# Shaping an antibody against a DUF2442 protein

The target is a bacterial DUF2442 domain-containing protein. Its site consists mostly of loops, with a few helical residues, and the binder is an antibody Fv.

Target sequence: MLHVTFASHLGGHRLHLCFNDGTAGDIDLATNLDGPIFEPLRNVEYFANFDLSGPTLEWPNGADFAPEYLRDLVLDSASVTHADG

Starting design: VH: EVQLQQSGPELVKPGASVKISCKASGYTFTKYNMNWVKQSHGKSLEWIGDIYPGVGVTSYNQKFKARATLTVDKSSSTAYMELRSLTSEDSAVYYCVKQDRASSPRYGLDVWGTGTTVTVSS VL: DIVMTQSPASLAVSLGQRATISCRASKSLKRFDRNVLHWYQQKPGQPPKLLIYLASNLKSGVPVRFSGSGSGTDFTLNIHPVEEEDVATYYCQHSLEIPPTFGSGTKLEIK

Structure prediction before any mutation:
């Protein structure tokens, strides 16, 4: 089962994530906070109070993201940052 | 250790309001959701809502949302629940309850307060 | 709202025997690899006390004679062996989504 093994807050809505399949990278969740359960996460102080008590990120009100969704965001960010230089 | 000391019993008239206090000690007050639970006649348990004291973010059970207000005073580590437009059905014991995990509501309601009995007289 | 149905409403058990309390949810409580269901004990005149979280995990200080099992919609609290101090009402509760809701309770007595 895919799960997040490590997460650290980089400031704003940015996180560094590691997964049990070896995937790792940085994401910015600022545009992924739509809906009532995610509204408090727009406040950066609230956003920073996450934990990995289960298989993924979770916040005080129970907001979370599927591990697969987060990994897709990491992979999509890696795709963008692999532009030929 | 962790303790939640609630204000004393209340006897109120129908239509009035009550404001119950819950003084927290033994942990970082601003980091854990504080929950409020109603227990009717020593049996039925109902969740009223919660508040995250660090920022003041609240969630309410829709059943109570029109009549309940949750607030905190961070300087005194005290949570408050105000319940308005009281009826005899509001006669109950009200508990404040610390969420077990700081960053998750999904690990249960860890430490329960001493309870506040509210009696709405006819 | 998720409806939590407990059975039986009351239960009388001889000292040293097994008490079995059932809780059924109106929808699955499974979230990822976890069942988001908790058990509480409330002795007369006291606030509830968290016994078991996430269906089967004992809180620190809870005797091993308490155990929880089940998955999805059907859950069980077992007490074996039953002792005099176990006279109480037991509640299940989900916290999968808002509002978290409680079962109606099961009163355990010693016969």
């Amino acid at each position: 089962m895919l799960h997040v093994t490590f997460a650290s807050h980089l400031g704003g809505h940015r996180l560094h994530l590691c997964f049990n399949d070896g995937t790792a990278g940085d994401i910015d969740l600022a545009t992924n906070l739509d809906g009532p359960i995610f509204e408090p996460l727009r406040n950066v102080e609230y956003f920073a109070n996450f934990d990995l008590s289960g298989p993924t990120l979770e916040w005080p009100n129970g907001a979370d993201f599927a591990p697969e969704y987060l990994r897709d965001l990491v992979l999509d960010s890696a795709s963008v940052t692999h532009a030929d230089g | 250790e962790v303790q939640l000391q609630q204000s004393g019993p209340e006897l109120v008239k129908p239509g009035a309001s009550v404001k119950i206090s819950c003084k927290a000690s033994g942990y970082t007050f601003t980091k854990y959701n504080m929950n409020w639970v109603k227990q009717s006649h020593g049996k039925s348990l109902e969740w009223i809502g919660d508040i995250y004291p660090g920022v003041g973010v609240t969630s309410y059970n829709q059943k109570f949302k029109a009549r309940a207000t949750l607030t905190v005073d961070k300087s005194s580590s005290t949570a408050y629940m105000e319940l308005r437009s009281l009826t005899s059905e509001d006669s109950a014991v009200y508990y404040c309850v610390k969420q077990d995990r700081a960053s998750s509501p999904r690990y249960g309601l860890d430490v329960w307060g001493t309870g506040t009995t509210v009696t709405v007289s006819s | 709202d998720i409806v939590m149905t407990q059975s039986p409403a009351s239960l009388a058990v001889s000292l040293g025997q097994r008490a079995t309390i059932s809780c059924r949810a109106s929808k699955s409580l499974k979230r990822f690899d976890r069942n988001v269901l908790h058990w509480y004990q409330q002795k007369p005149g006291q606030p509830p006390k968290l016994l078991i979280y996430l269906a089967s995990n004992l809180k620190s200080g809870v005797p091993v004679r308490f155990s929880g099992s089940g998955s999805g919609t059907d859950f069980t609290l077992n007490i074996h062996p039953v002792e005099e101090e176990d006279v109480a009402t037991y509640y299940c509760q989900h916290s999968l989504e808002i509002p978290p809701t409680f079962g109606s309770g099961t009163k355990l007595e010693i016969k």

All structures and outcomes here are computed rather than measured, so read every effect on binding as a prediction. Numbering runs sequentially along each chain. Binder residues are marked heavy or light, and all others belong to the target.

Initially, CDR-H1 and CDR-H2 meet the target around Y46, N49 and P60, CDR-H3 reaches residues from N49 to D64, and CDR-L1 lies near P55 and D64. Each trial mutates the working design, the best so far, and is compared with it.

## The loops around N49 and P60

Problem: What does heavy K31T do in CDR-H1?

Solution: Predicted binding is greatly reduced. The lysine only grazes N49, yet the threonine variant cannot be placed reliably on the target. So faint a contact does not explain the loss.

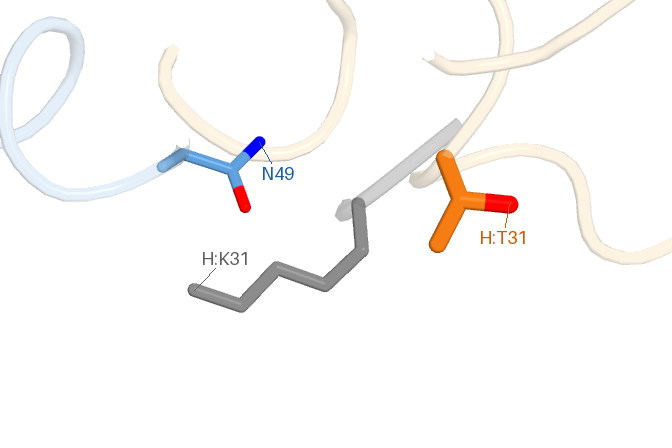
Heavy K31T near target N49, with the old side chain gray, the new one orange and target residues blue. Throughout, dashed lines are the polar contacts of just the one model drawn; some don't hold up in repeat predictions, and the text doesn't count them.

Problem: How do heavy A102P/S104T and light D33E fare together?

Solution: Predicted binding is improved, and all three enter the working design. In CDR-H3, heavy T104 keeps serine's hydrogen bond and packing with E58 and also rests against D51. Heavy P102 brushes N49 as alanine does, but no longer P60, and light E33 still meets M1. Elsewhere, hydrogen bonds to the W59 and P60 backbone disappear, while heavy R101 gains one to S53 and light F32 reaches D64 and F65. Threonine's methyl may help, but no mutation can be credited alone.

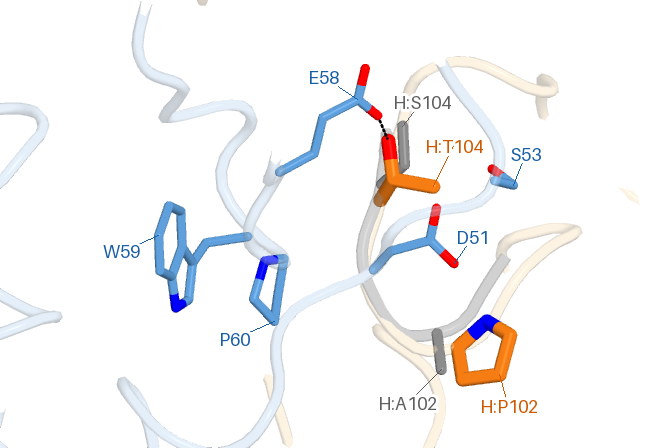
Heavy A102P/S104T with target D51, S53, E58, W59 and P60.

Problem: What follows from heavy N33E/Y52L with light R34S?

Solution: The modelled interaction gets much weaker. Heavy E33 hydrogen-bonds to Y46, whereas asparagine bonds to the P60 backbone. Heavy L52 lacks tyrosine's P60 contact and hydrogen bond to N49, and light S34 gives up arginine's P55 contact and E58 salt bridge. Any of these losses could contribute.

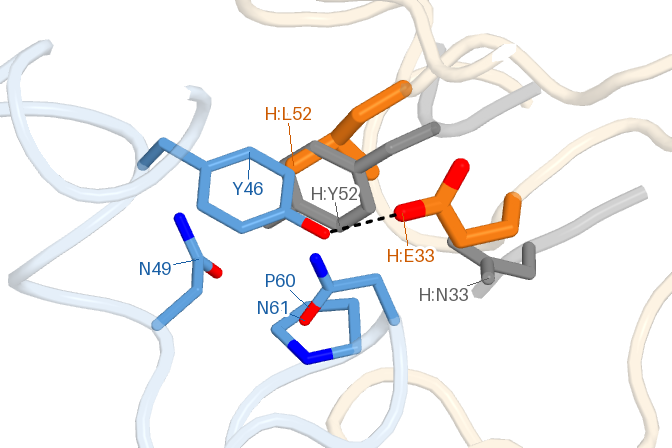
Heavy N33E/Y52L with target Y46, N49, P60 and N61.

Problem: What happens when heavy Y52F removes a hydroxyl from CDR-H2?

Solution: The modelled interaction gets stronger, and the mutation is kept. The hydrogen bond to N49 goes, but the ring still lies against Y46, N49 and P60. This suggests that the patch rewards the aromatic surface and has little use for the hydroxyl.

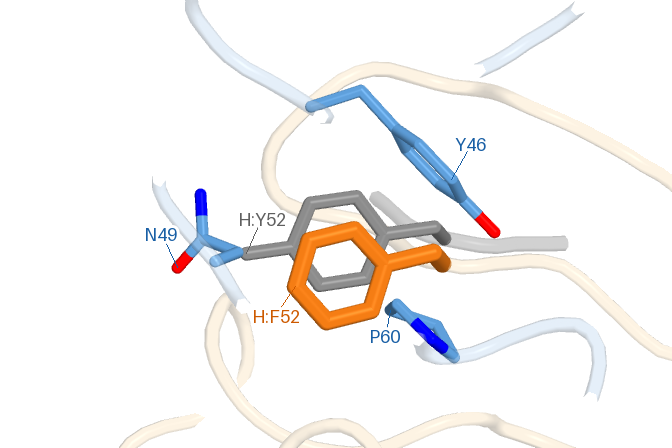
Heavy Y52F with target Y46, N49 and P60.

Problem: How does the same loop respond to heavy V55S?

Solution: This mutation is predicted to impair binding severely. Valine leans on the helical residues E45 and Y46, while serine yields no dependable model of the complex. A smaller, polar side chain probably covers this surface less well.

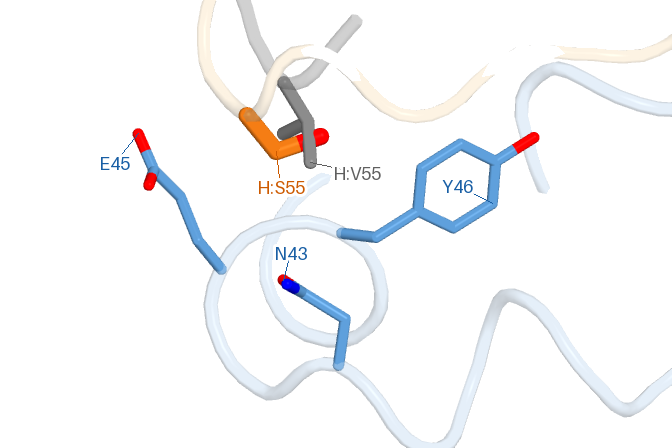
Heavy V55S with target N43, E45 and Y46.

## CDR-H3 and the edge of CDR-H2

Problem: What is the effect of heavy T104Y?

Solution: Predicted binding is sharply reduced. Threonine fits against D51 and hydrogen-bonds to E58, but with tyrosine the antibody's placement becomes uncertain. Since serine also makes that bond, the likely requirement is a short side chain bearing a hydroxyl.

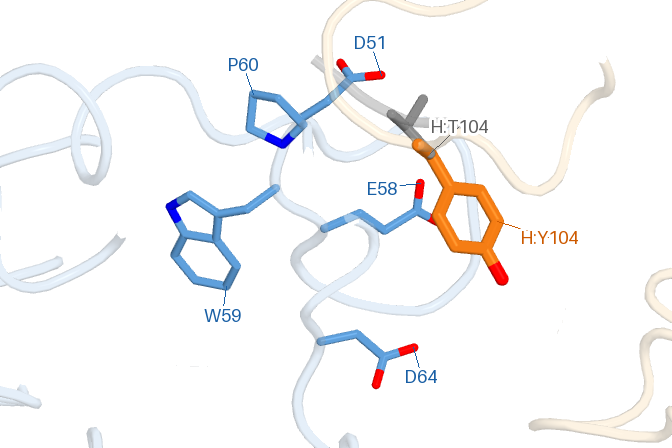
Heavy T104Y with target D51, E58, W59, P60 and D64.

Problem: What does heavy D100H change?

Solution: It is predicted to improve binding and joins the working design. Neither residue touches the target consistently, so contacts do not explain the gain. Removing a negative charge from a loop facing an acidic site is one possible reason.

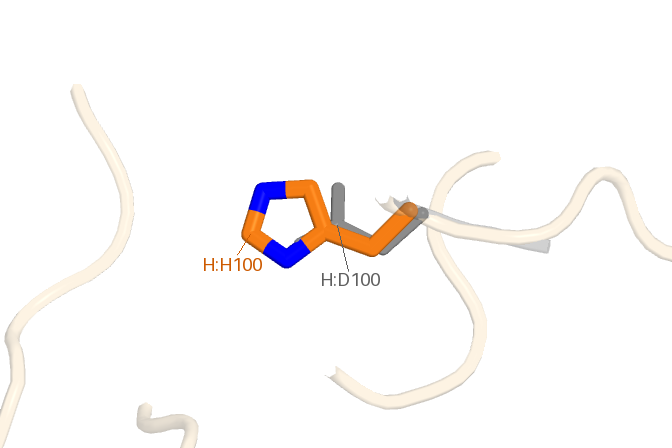
Heavy D100H, with no target residue close enough to be drawn.

Problem: Back in CDR-H2, how does heavy G54Y fare?

Solution: The modelled interaction gets weaker. Glycine skims E45, and tyrosine only skims E45 and N49, although heavy S103 gains contact with D51. The ring adds little direct contact, and the loop may prefer glycine's backbone freedom.

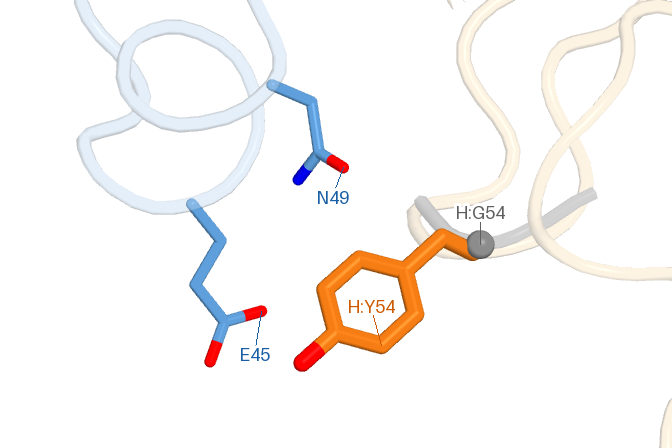
Heavy G54Y with target E45 and N49.

## The light chain and its heavy-chain partners

Problem: What comes of exchanging one positive side chain for another with light R34K?

Solution: Predicted binding is greatly reduced. Lysine preserves the salt bridge to E58 but loses arginine's packing against P55, and heavy Y107 stops resting on S53. Charge alone appears insufficient here, and arginine's reach and flat guanidinium group may matter.

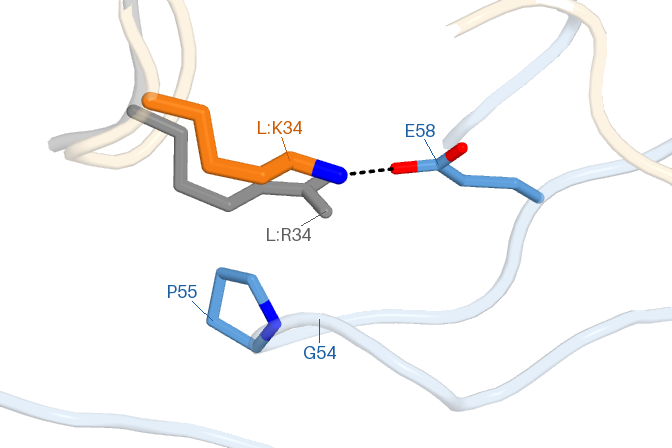
Light R34K with target G54, P55 and E58.

Problem: What do heavy F52D/S59G and light I98H do together?

Solution: They are predicted to impair binding severely, and no reliable complex emerges. Heavy S59 and light I98 sit at the fringe of N61, whereas heavy F52 covers Y46, N49 and P60. Replacing that ring with a charge is a plausible cause, though the trial does not isolate it.

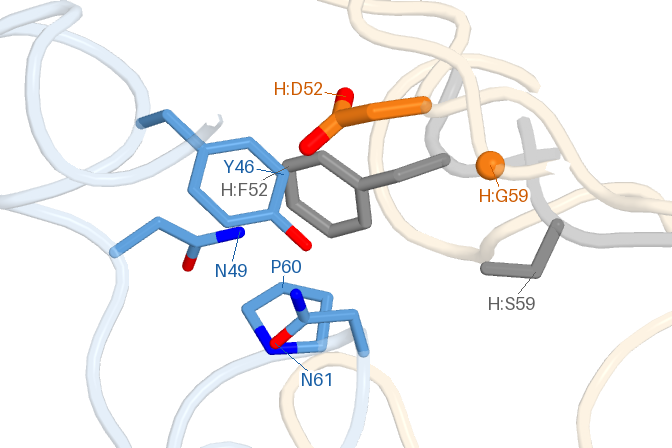
Heavy F52D/S59G with target Y46, N49, P60 and N61.

Problem: How does heavy V55T/Y107K combine with light R31K?

Solution: The modelled interaction gets far weaker. Heavy T55 still meets E45 and Y46, and light K31 retains the D64 salt bridge. Heavy K107 hydrogen-bonds to S53 but lacks tyrosine's packing there. Heavy R101 also loses packing with S53, as does light F32 with F65, though other contacts form. Poorer coverage of S53 may matter, but the mutations' effects cannot be separated.

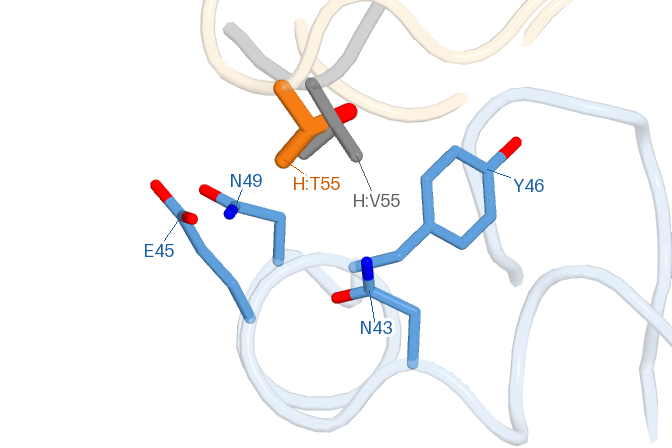
Heavy V55T with target N43, E45, Y46 and N49.

Problem: What happens when light R34W puts another aromatic residue in CDR-L1?

Solution: Predicted binding is reduced. Tryptophan keeps contact with P55 and adds G54, but cannot form the E58 salt bridge, and neighboring light E33 loses M1. The extra surface apparently does not make up for what is lost.

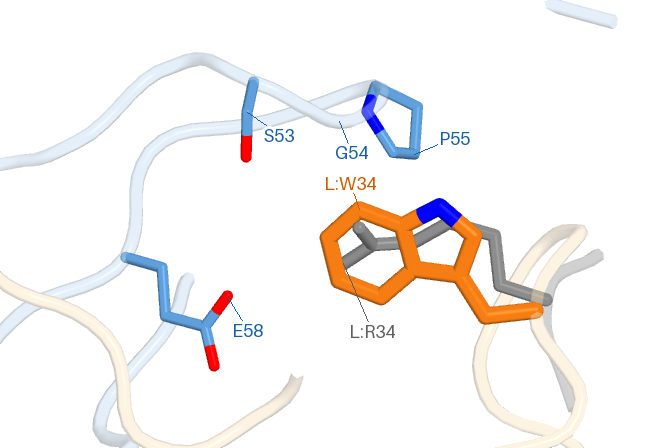
Light R34W with target S53, G54, P55 and E58.

## Around the target's G54 to G62 stretch

Problem: How does CDR-H3 respond to heavy P105Y?

Solution: The modelled interaction gets much weaker. Tyrosine touches N61 as well as proline's partner G62, and heavy S103 gains hydrogen bonds. However, heavy N33 loses its bond to the P60 backbone and heavy F52 loses contact with P60. The larger residue may shift how the loops sit around that target proline.

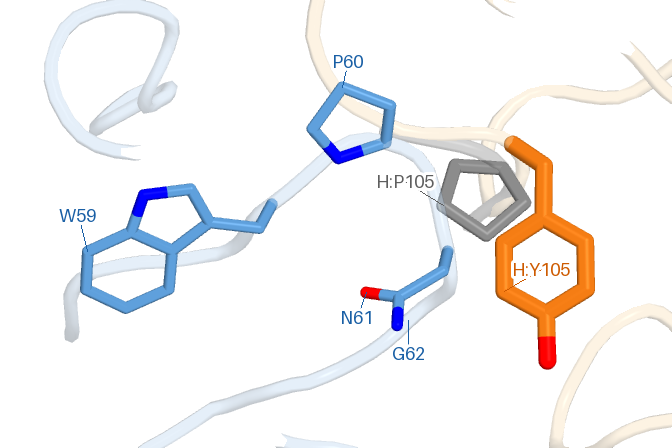
Heavy P105Y with target W59, P60, N61 and G62.

Problem: What results from heavy S59W with light R31H/E33D?

Solution: The combination is predicted to impair binding. Where serine hardly reaches N61, heavy W59 spreads over P36, I37, P40 and N61. Light D33 still meets M1, but light H31 offers D64 a hydrogen bond in place of a salt bridge, and light F32 and light R34 lose some packing. Losses along CDR-L1 may outweigh the new tryptophan contacts.

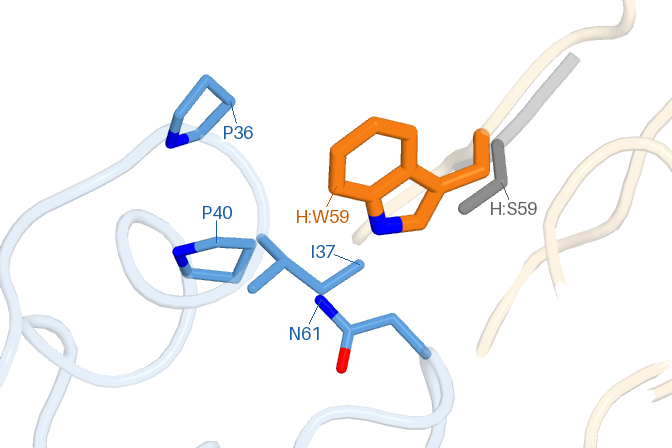
Heavy S59W with target P36, I37, P40 and N61.

Problem: What does heavy S103P do within CDR-H3?

Solution: Predicted binding is sharply reduced. Serine hydrogen-bonds to the N49 backbone and nestles against F50 and P60. Proline, which cannot donate a hydrogen bond, sits against D51, W59 and P60. Heavy R101 also loses its D51 salt bridge and S53 contacts, suggesting that the disturbance spreads along the loop.

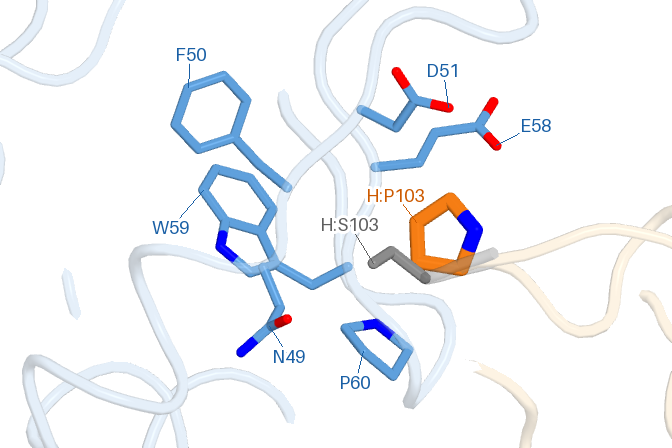
Heavy S103P with target N49, F50, D51, E58, W59 and P60.

Problem: How does light R34Q, a change to a neutral amide, fare?

Solution: The modelled interaction gets weaker. Glutamine merely brushes G54, giving up both P55 and the E58 salt bridge. Of the residues tried here, only arginine engages both, which may be its advantage. The contacts do not explain why lysine fares worse than glutamine.

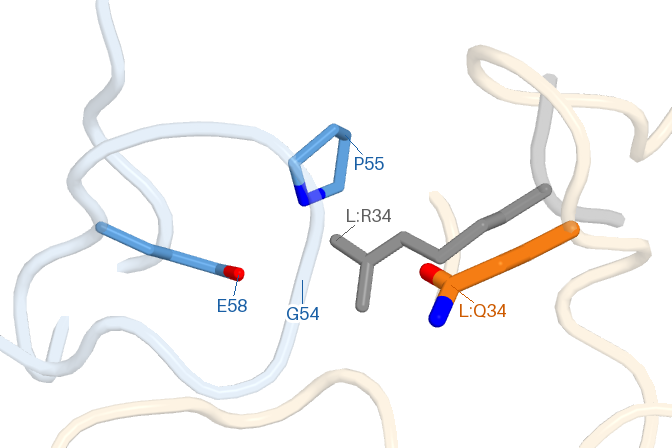
Light R34Q with target G54, P55 and E58.

Problem: What is the effect of heavy N33Y in CDR-H1?

Solution: It is predicted to impair binding greatly. Asparagine lies against P60 and hydrogen-bonds to its backbone, whereas the tyrosine variant finds no trustworthy placement. The ring is probably too large to reproduce this close polar contact.

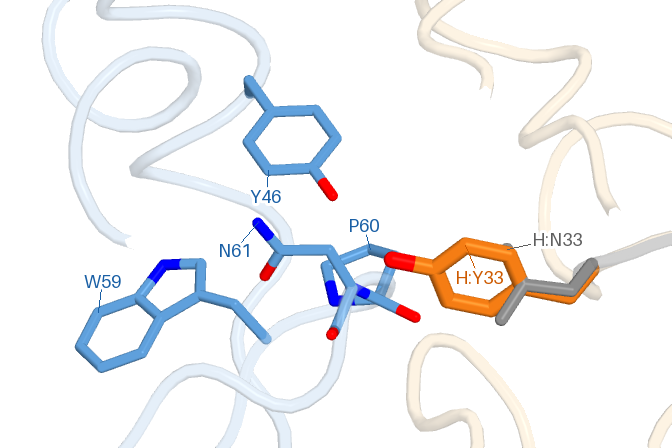
Heavy N33Y laid onto the working design's pose, with target Y46, W59, P60 and N61.

## The whole interface

The best design carries heavy Y52F/D100H/A102P/S104T and light D33E. Its predicted binding is greatly improved over the start, and its interface is modelled with confidence.

Final design: VH: EVQLQQSGPELVKPGASVKISCKASGYTFTKYNMNWVKQSHGKSLEWIGDIFPGVGVTSYNQKFKARATLTVDKSSSTAYMELRSLTSEDSAVYYCVKQHRPSTPRYGLDVWGTGTTVTVSS VL: DIVMTQSPASLAVSLGQRATISCRASKSLKRFERNVLHWYQQKPGQPPKLLIYLASNLKSGVPVRFSGSGSGTDFTLNIHPVEEEDVATYYCQHSLEIPPTFGSGTKLEIK

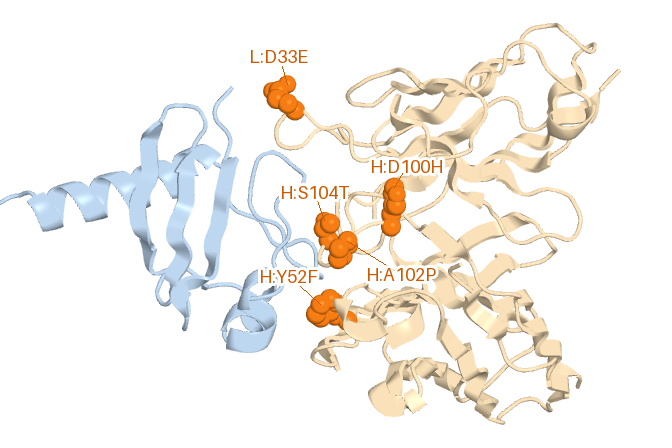
The final complex, with the target pale blue, the binder pale orange and side chains that differ from the start as orange spheres.

Around Y46, N49 and P60, the predictions favor a nonpolar aromatic ring at heavy 52, a compact amide at heavy 33 to bond with the P60 backbone, and a small hydrophobic residue at heavy 55 against the helix. In CDR-H3, they favor short hydroxyl-bearing residues, with heavy S103 reaching the N49 backbone and heavy T104 reaching E58. Histidine is preferred to aspartate at heavy 100, despite making no steady contact.

The target's acidic residues pair with arginines in the model: D51 with heavy R101, D64 with heavy R106 and light R31, and E58 with light R34. Of these, only light R34 is tested alone, and it outperforms lysine, glutamine and tryptophan. Heavy Y107 covers S53 and light F32 covers T56 and D64 to P67, though no trial isolates either ring's contribution.

The predictions argue against bulky tyrosine at heavy 33, 54, 104 or 105, proline at heavy 103, serine at heavy 55 and threonine at heavy 31. They favor preserving the close fit around P60 and E58 over adding contact elsewhere at its expense.